The starting design is an antibody Fv modelled against the helices of rubrerythrin from Clostridia, possibly a single domain of that protein.

Target: MEEANEVKITDYDRLMRAWENSMELARDFEVYSKRVDDEELREVFKKFAEEEGMHASKFREFLLKYQQRNT

Starting design: VH: QVQLVQSGAEVKKPGSSVKVSCKASGGDFGFYLIGWVRQAPGQGLEWVGSVIAFFGWINYARKFQGRVTITADKSSNIAYMELTSLRFEDTAVYYCAREYGSFRRSGRRPKYRGLDVWGQGTTVTVSS VL: QSALTQPPSASGSPGQSVTISCTGTYNDIGNYNYVSWYQQHAGKVPKLMIFEDSRRPSGVPDRFSGSKSGNTASLTVSGLQAEDEADYYCSSFLPPYLGAVFGGGTKLTVL

All structures and binding outcomes here come from prediction, and none has been measured. Numbering runs sequentially along each chain. Binder residues are labelled VH or VL, and unlabelled residues belong to the target.

VH F31 lies against A26, R27 and E30, VH F55 covers M23, A26 and G53, and VH W57 spans W19, M23, A56, S57 and R60. CDR-H3 forms salt bridges with E24, R27 and D28. VL Y32 meets Y12 and M16, while VL P95 and VL P96 rest on W19. Each step is compared with the parent sequence, the best design up to that point.

## Step 1

In terms of predicted binding, VH F55->I/VH K111->R is neither a gain nor a loss. The isoleucine gives up the ring's contacts with M23, A26 and G53 and only grazes S57. The arginine stays against E20 and adds a salt bridge to it, which may offset the lost packing. The parent sequence is retained.

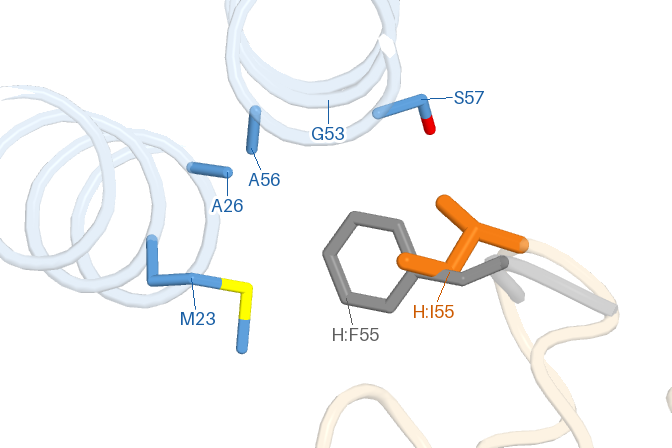
VH F55->I near M23, A26, G53 and S57, with the old side chain gray, the new one orange and target residues blue. These views use one predicted model apiece and draw its polar contacts as dashes; the text goes by what most predictions agree on, which may be fewer bonds.

## Step 2

With VH W57->R/VH P110->Y, the modelled association is disfavored, and the pair is dropped. VH W57 reaches five target residues, whereas VH P110 only brushes E24. The variant cannot be placed reliably, so its contacts are unknown. Putting a positive charge near R60 is one plausible cost.

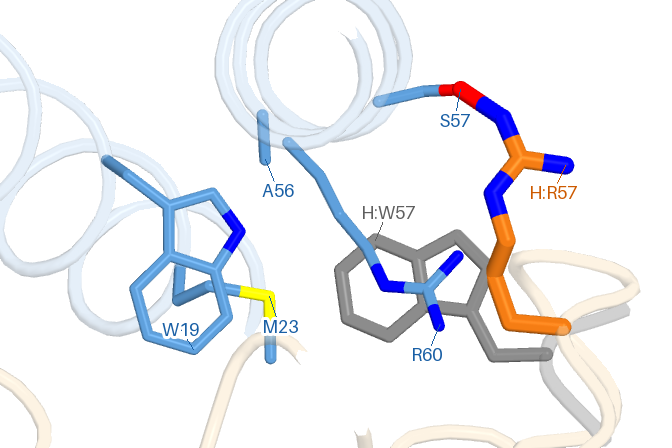
VH W57->R with W19, M23, A56, S57 and R60.

## Step 3

VH F31->K/VL Y32->K/VL L98->W is expected to leave the strength of the complex unchanged and is not kept. VH K31 preserves the backbone hydrogen bond to R27 and trades A26 and E30 for V31. VL K32 loses Y12, M16 and the hydrogen bond to D13. VL L98 hardly reaches R60, and the tryptophan finds no lasting partner. Neither of the original aromatic rings appears essential here.

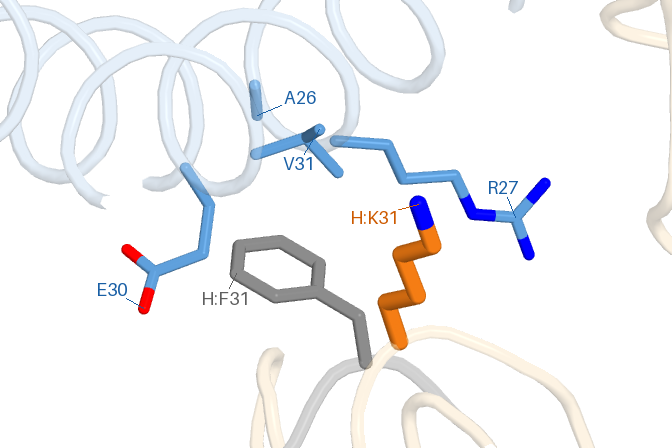
VH F31->K with A26, R27, E30 and V31.

## Step 4

VH R109->K/VL Y32->D/VL P96->E makes the binder less sticky in the model and is discarded. The original residues supply a salt bridge to D28, contacts with Y12 and M16, and contacts with W19 and L63, respectively. The variant has no dependable pose. A carboxylate may be a poor substitute for proline beside nonpolar W19 and L63.

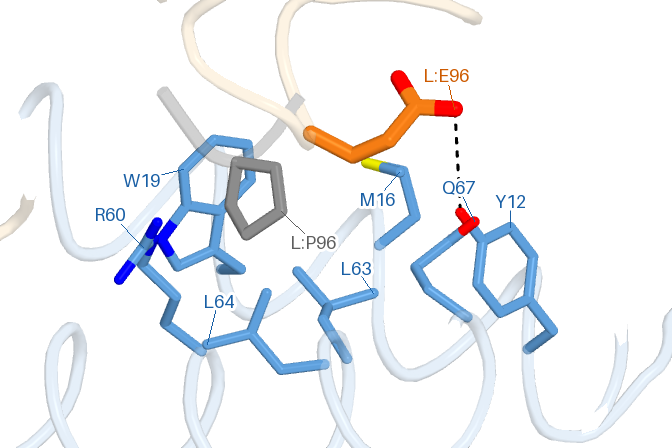
VL P96->E with W19, R60, L63 and their neighbors.

## Step 5

For computed binding, VH Y100->K/VH F103->Y is an improvement and becomes the parent sequence. VH K100 gives up the tyrosine's contact with R27. VH Y103 now lies against that arginine, where the phenylalanine only skimmed D28 and Y32. Aromatic rings pair well with arginine, so the new partner may suit R27 better. VH F54 also moves from E50 to A49, and the individual contributions are unresolved.

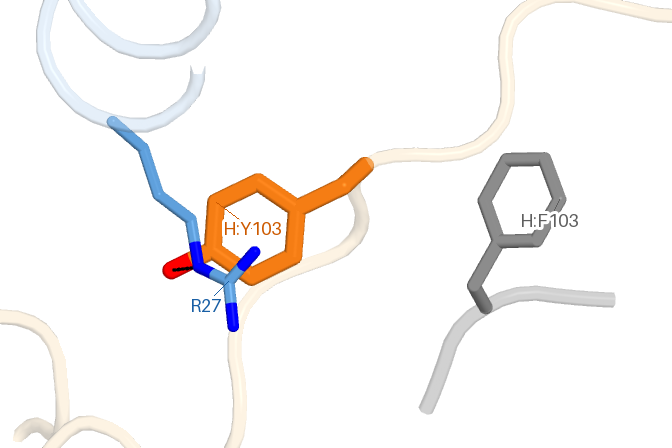
VH F103->Y beside R27, with the old binder laid onto the new pose.

## Step 6

The binder carrying VH W57->Q/VL P96->D is predicted to associate less well, and the parent sequence stands. The replacements remove the broad tryptophan surface and a proline that now touches W19, R60, L63 and L64. No trustworthy pose emerges. An acid at VL 96 again accompanies a loss, though other replacements are present both times.

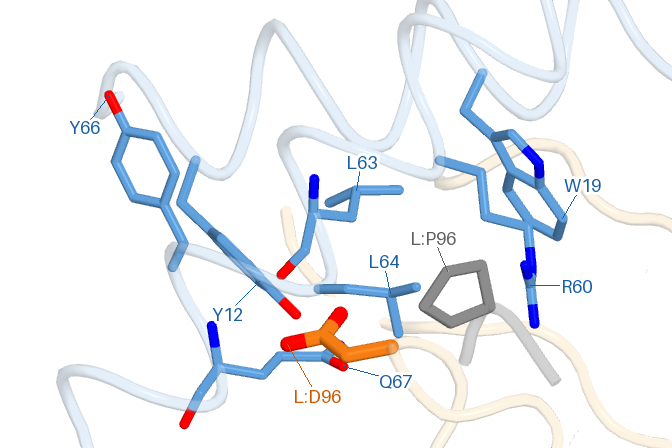
VL P96->D near W19, R60, L63 and L64, with the variant laid onto the earlier design's pose.

## Step 7

VH F31->T/VL Y32->D/VL P96->R is expected neither to strengthen nor to weaken the complex and is not adopted. The pose shifts. VH T31 keeps R27 and E30 but loses A26, and VL D32 disengages from Y12 and D13. VL R96 leaves the proline's site for Y12, M16 and Q67, while VH D28 gains a salt bridge to R35. Since VL D32 is tolerated here, the other replacements are likelier causes of the loss in step 4.

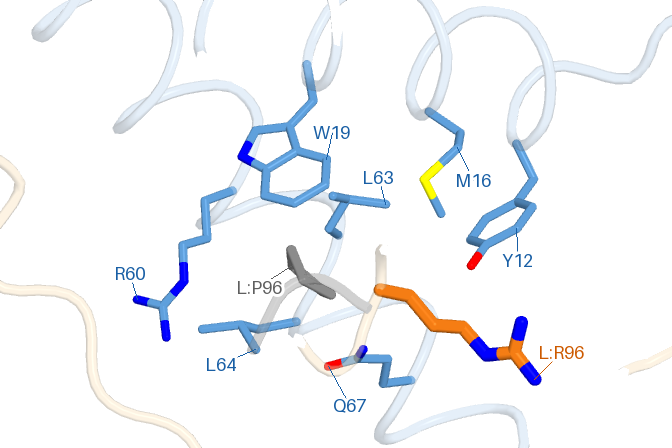
VL P96->R with Y12, M16, W19, R60 and Q67.

## Step 8

VH W57->T/VH K111->S/VL L94->D renders the modelled binder no more or less sticky, so the parent sequence remains. The threonine keeps only R60 of the tryptophan's partners. VH S111 exchanges a salt bridge to E20 for a backbone hydrogen bond, and VL D94 hydrogen-bonds to Q67, which the leucine simply touched. In a shifted pose, new backbone hydrogen bonds from VH F55 to S57 and VH I58 to R60 may compensate for the missing ring.

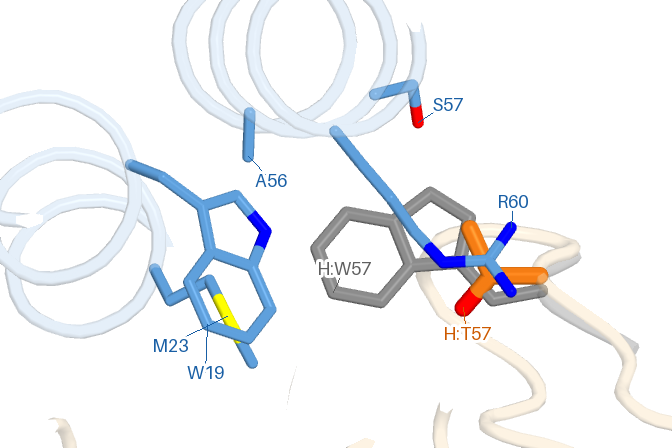
VH W57->T with W19, M23, A56, S57 and R60.

## Step 9

In predicted binding, VH F55->N/VH R109->H/VL L94->T is a step backward and is set aside. The asparagine hydrogen-bonds to S57 but leaves M23, A26 and G53. The histidine touches E24 without the arginine's salt bridges to E20 and E24, and the threonine scarcely reaches Q67. Losing nonpolar cover and charge pairing together probably outweighs the new bond.

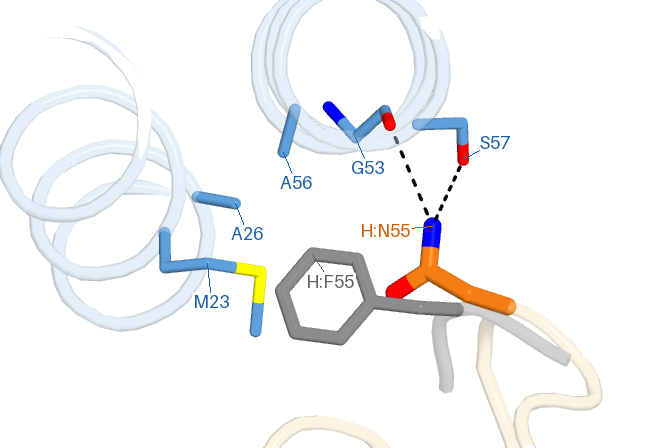
VH F55->N with M23, A26, G53 and S57.

## Step 10

With VH W57->T/VH Y103->R/VL A100->T, the computed association is strongly disfavored, and none of the three is kept. The rings that meet W19, M23 and R27 are removed, while VL A100 has no persistent contact to lose. The variant's placement is too uncertain to interpret. VH T57 is tolerated in step 8, so the cost may lie in the combination.

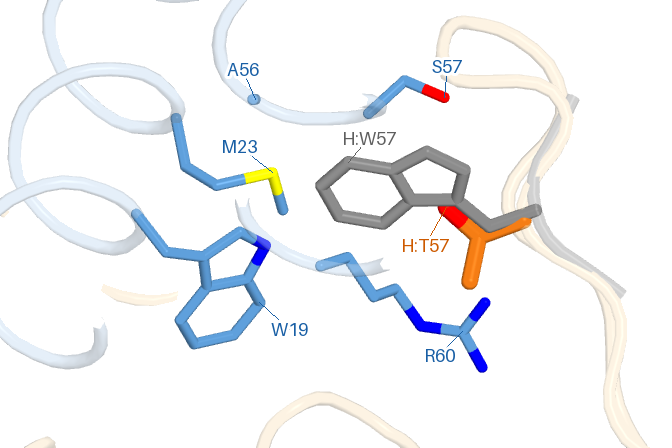
VH W57->T beside W19, M23, S57 and R60.

## Step 11

VH W57->T/VH K111->S/VL Y97->Q is expected to leave the complex about as stable as before and is not carried forward. VH T57 again keeps only R60, and VH S111 releases E20. VL Q97 retains the backbone hydrogen bond to R60 and swaps W19 and M23 for L64 and a hydrogen bond to Q67. As in step 8, VH I58 gains a backbone hydrogen bond to R60, possibly making up for the tryptophan.

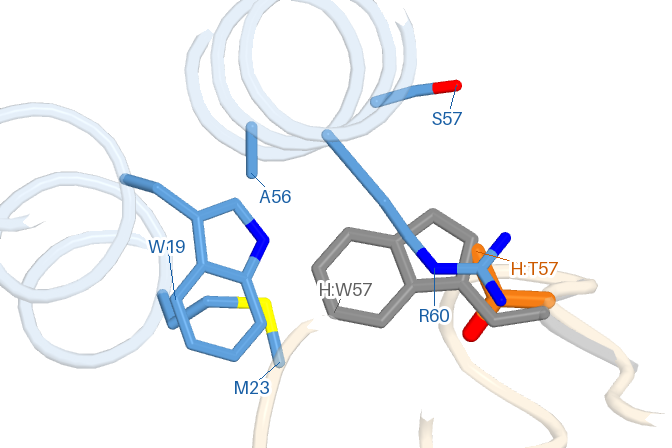
VH W57->T among W19, M23, A56, S57 and R60.

## Step 12

VH G101->R/VH P110->S/VL L94->N makes the binder much stickier in the prediction and gives the new parent sequence. VH R101 lightly touches W19 and M23, which the glycine does not, and VH 110 has no stable contact before or after. VL N94 turns the leucine's contact with Q67 into a hydrogen bond. VH F55 adds A56 and VL Y32 adds Q67, but other contacts disappear. These small changes do not explain so large a gain. Replacing a glycine and a proline could alter the shape that CDR-H3 prefers.

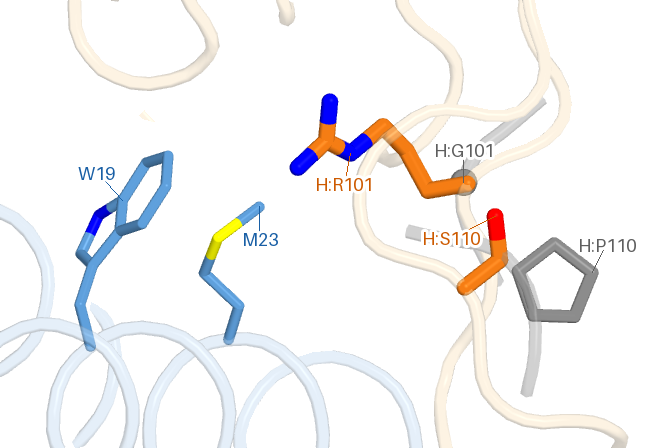
VH G101->R/VH P110->S with W19 and M23.

## Step 13

For modelled binding, VH Y103->R/VH K111->T is level with the parent sequence, which is retained. The tyrosine lies against E24 and R27. The arginine forms salt bridges with E24 and D28 but brings a like charge close to R27. VH T111 loses the salt bridge to E20, although VH S110 and VH Y112 take up contact there. Gains and losses appear to cancel.

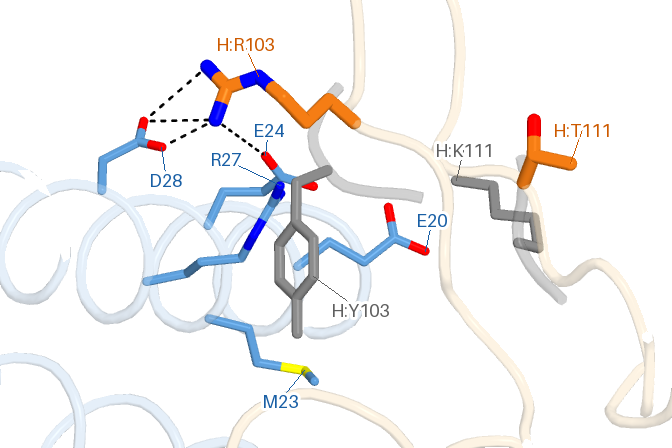
VH Y103->R/VH K111->T with E20, E24, R27 and D28.

## Step 14

For the binder carrying VH F55->I/VH Y103->G/VL Y32->E, predicted association is far poorer, and the set is rejected. VH I55 keeps only G53, VH G103 loses E24 and R27, and VL E32 loses Y12 and Q67. The pose shifts, and the salt bridge from VH D28 to R27 breaks. Each position has accepted a replacement before, so removing all three rings together may be what costs so much.

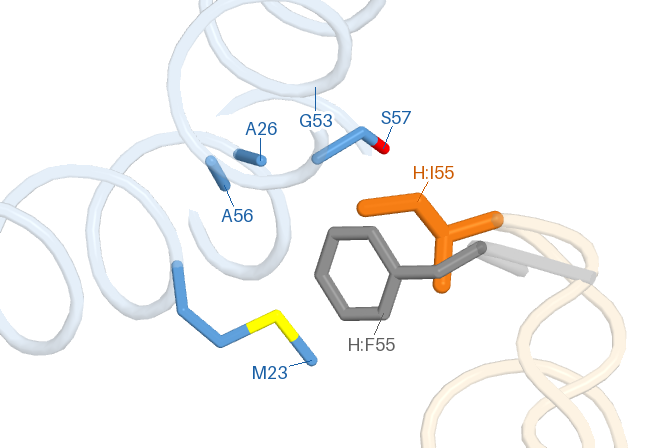
VH F55->I with M23, A26, G53 and A56.

## Step 15

VH F31->V/VH I52->L/VL Y97->D is expected to leave binding much as it is and is not taken up. The valine keeps R27 and E30 but loses A26. VH 52 moves from grazing M23 to grazing R27, and VL D97 loosens the contact with L64. In the shifted pose, VH D28 pairs with R35 in place of R27. VH 31 again seems to need no ring.

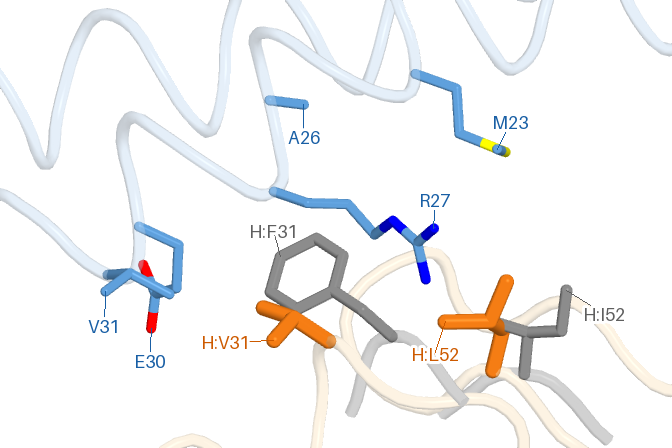
VH F31->V/VH I52->L with M23, A26, R27 and E30.

## Step 16

VH W57->I/VH R104->S leaves the binder far less sticky in the model, so the parent sequence stays. The isoleucine touches only R60, losing W19, M23, A56 and the hydrogen bond to S57. The serine loses the arginine's backbone hydrogen bond to E24. Unlike in steps 8 and 11, no new backbone bond to R60 appears, which may leave the missing tryptophan uncompensated.

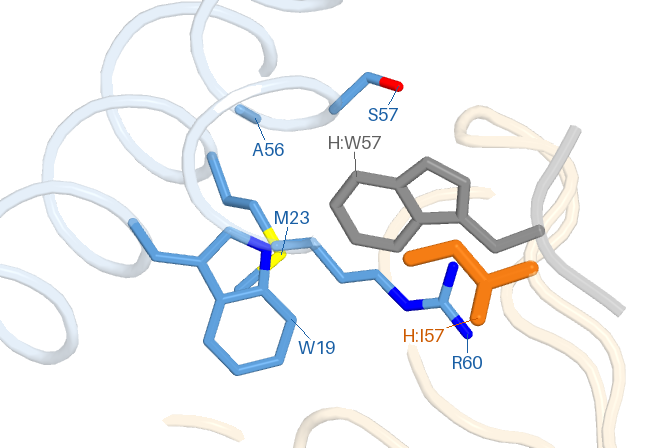
VH W57->I with W19, M23, A56, S57 and R60.

## Step 17

In computed binding, VL Y32->G/VL P96->Y is a large setback and is discarded. The glycine abandons Y12 and Q67. VL Y96 keeps W19, L63 and the backbone hydrogen bond to R60, loses L64, and adds M16, Q67 and a hydrogen bond to Y12. The contacts do not readily explain the loss, although VL P95 leaves W19 and VH K111 loosens from E20. A change in loop shape is possible.

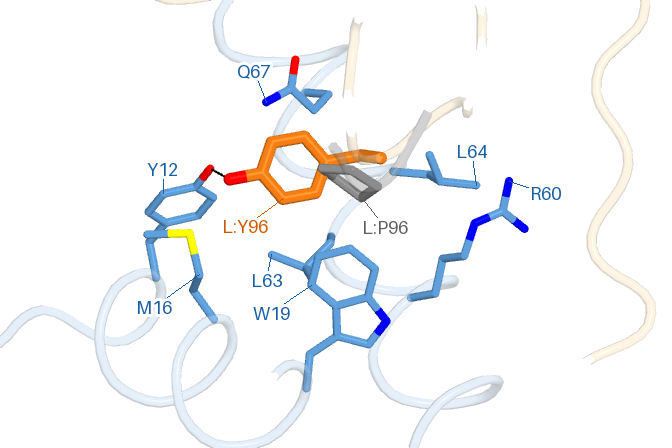
VL P96->Y with Y12, M16, W19, R60, L63 and Q67.

## Step 18

With VH D28->E/VH F55->L, the predicted association is heavily disfavored, and the pair is not kept. The longer acid lies against V31 and no longer forms a salt bridge with R27. The leucine retains M23 and G53 but loses A26 and A56. VH F31 and VH Y103 also stop lying against R27, suggesting that these conservative replacements together disturb the fit around that arginine.

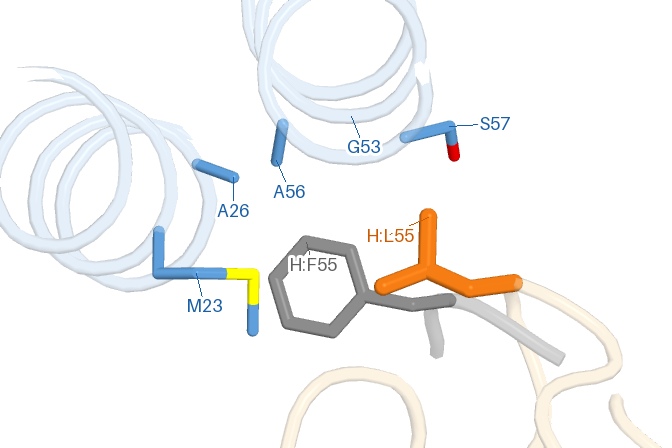
VH F55->L with M23, A26, G53 and A56.

## What the target favors

The best design is that of step 12, which carries VH Y100->K/VH G101->R/VH F103->Y/VH P110->S/VL L94->N. Its interface is modelled with confidence, and it is predicted to bind far better than the starting design.

Final design: VH: QVQLVQSGAEVKKPGSSVKVSCKASGGDFGFYLIGWVRQAPGQGLEWVGSVIAFFGWINYARKFQGRVTITADKSSNIAYMELTSLRFEDTAVYYCAREKRSYRRSGRRSKYRGLDVWGQGTTVTVSS VL: QSALTQPPSASGSPGQSVTISCTGTYNDIGNYNYVSWYQQHAGKVPKLMIFEDSRRPSGVPDRFSGSKSGNTASLTVSGLQAEDEADYYCSSFNPPYLGAVFGGGTKLTVL

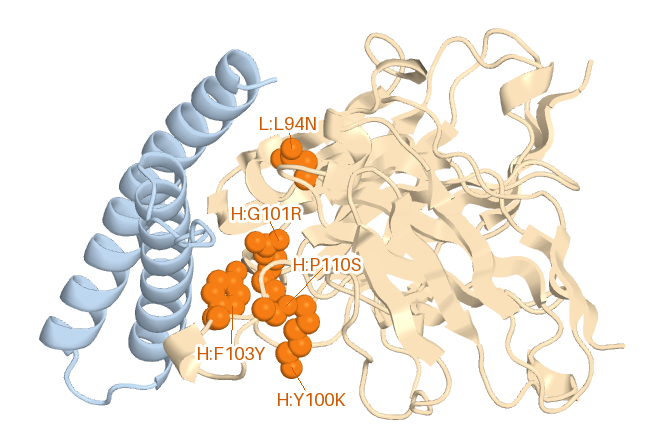
The whole final complex, with the target pale blue, the binder pale orange and side chains that differ from the start as orange spheres.

No replacement is tested alone, so preferences at single positions are inferences. The predictions favor broad aromatic cover of the patch formed by W19, M23, A26, G53 and A56, supplied by VH F55 and VH W57. Proline at VL 95 and VL 96 continues that cover toward M16, L63 and L64, with a backbone hydrogen bond to R60.

Around this core, the favored design meets R27 with the acid VH D28 and the ring of VH Y103, E20 with the positive VH K111, E24 with a backbone hydrogen bond involving VH R104, and Q67 with the amide of VL N94. It also carries arginine at VH 101 and serine at VH 110, although both make little contact. VH 31, VH 111 and VL 97 accept varied side chains.

The predictions argue against acids at VL 96, glycine at VL 32 combined with tyrosine at VL 96, and loosening several contacts around R27 at once. Shrinking VH F55 or VH W57 never accompanies a gain and breaks even only when new polar contacts form elsewhere.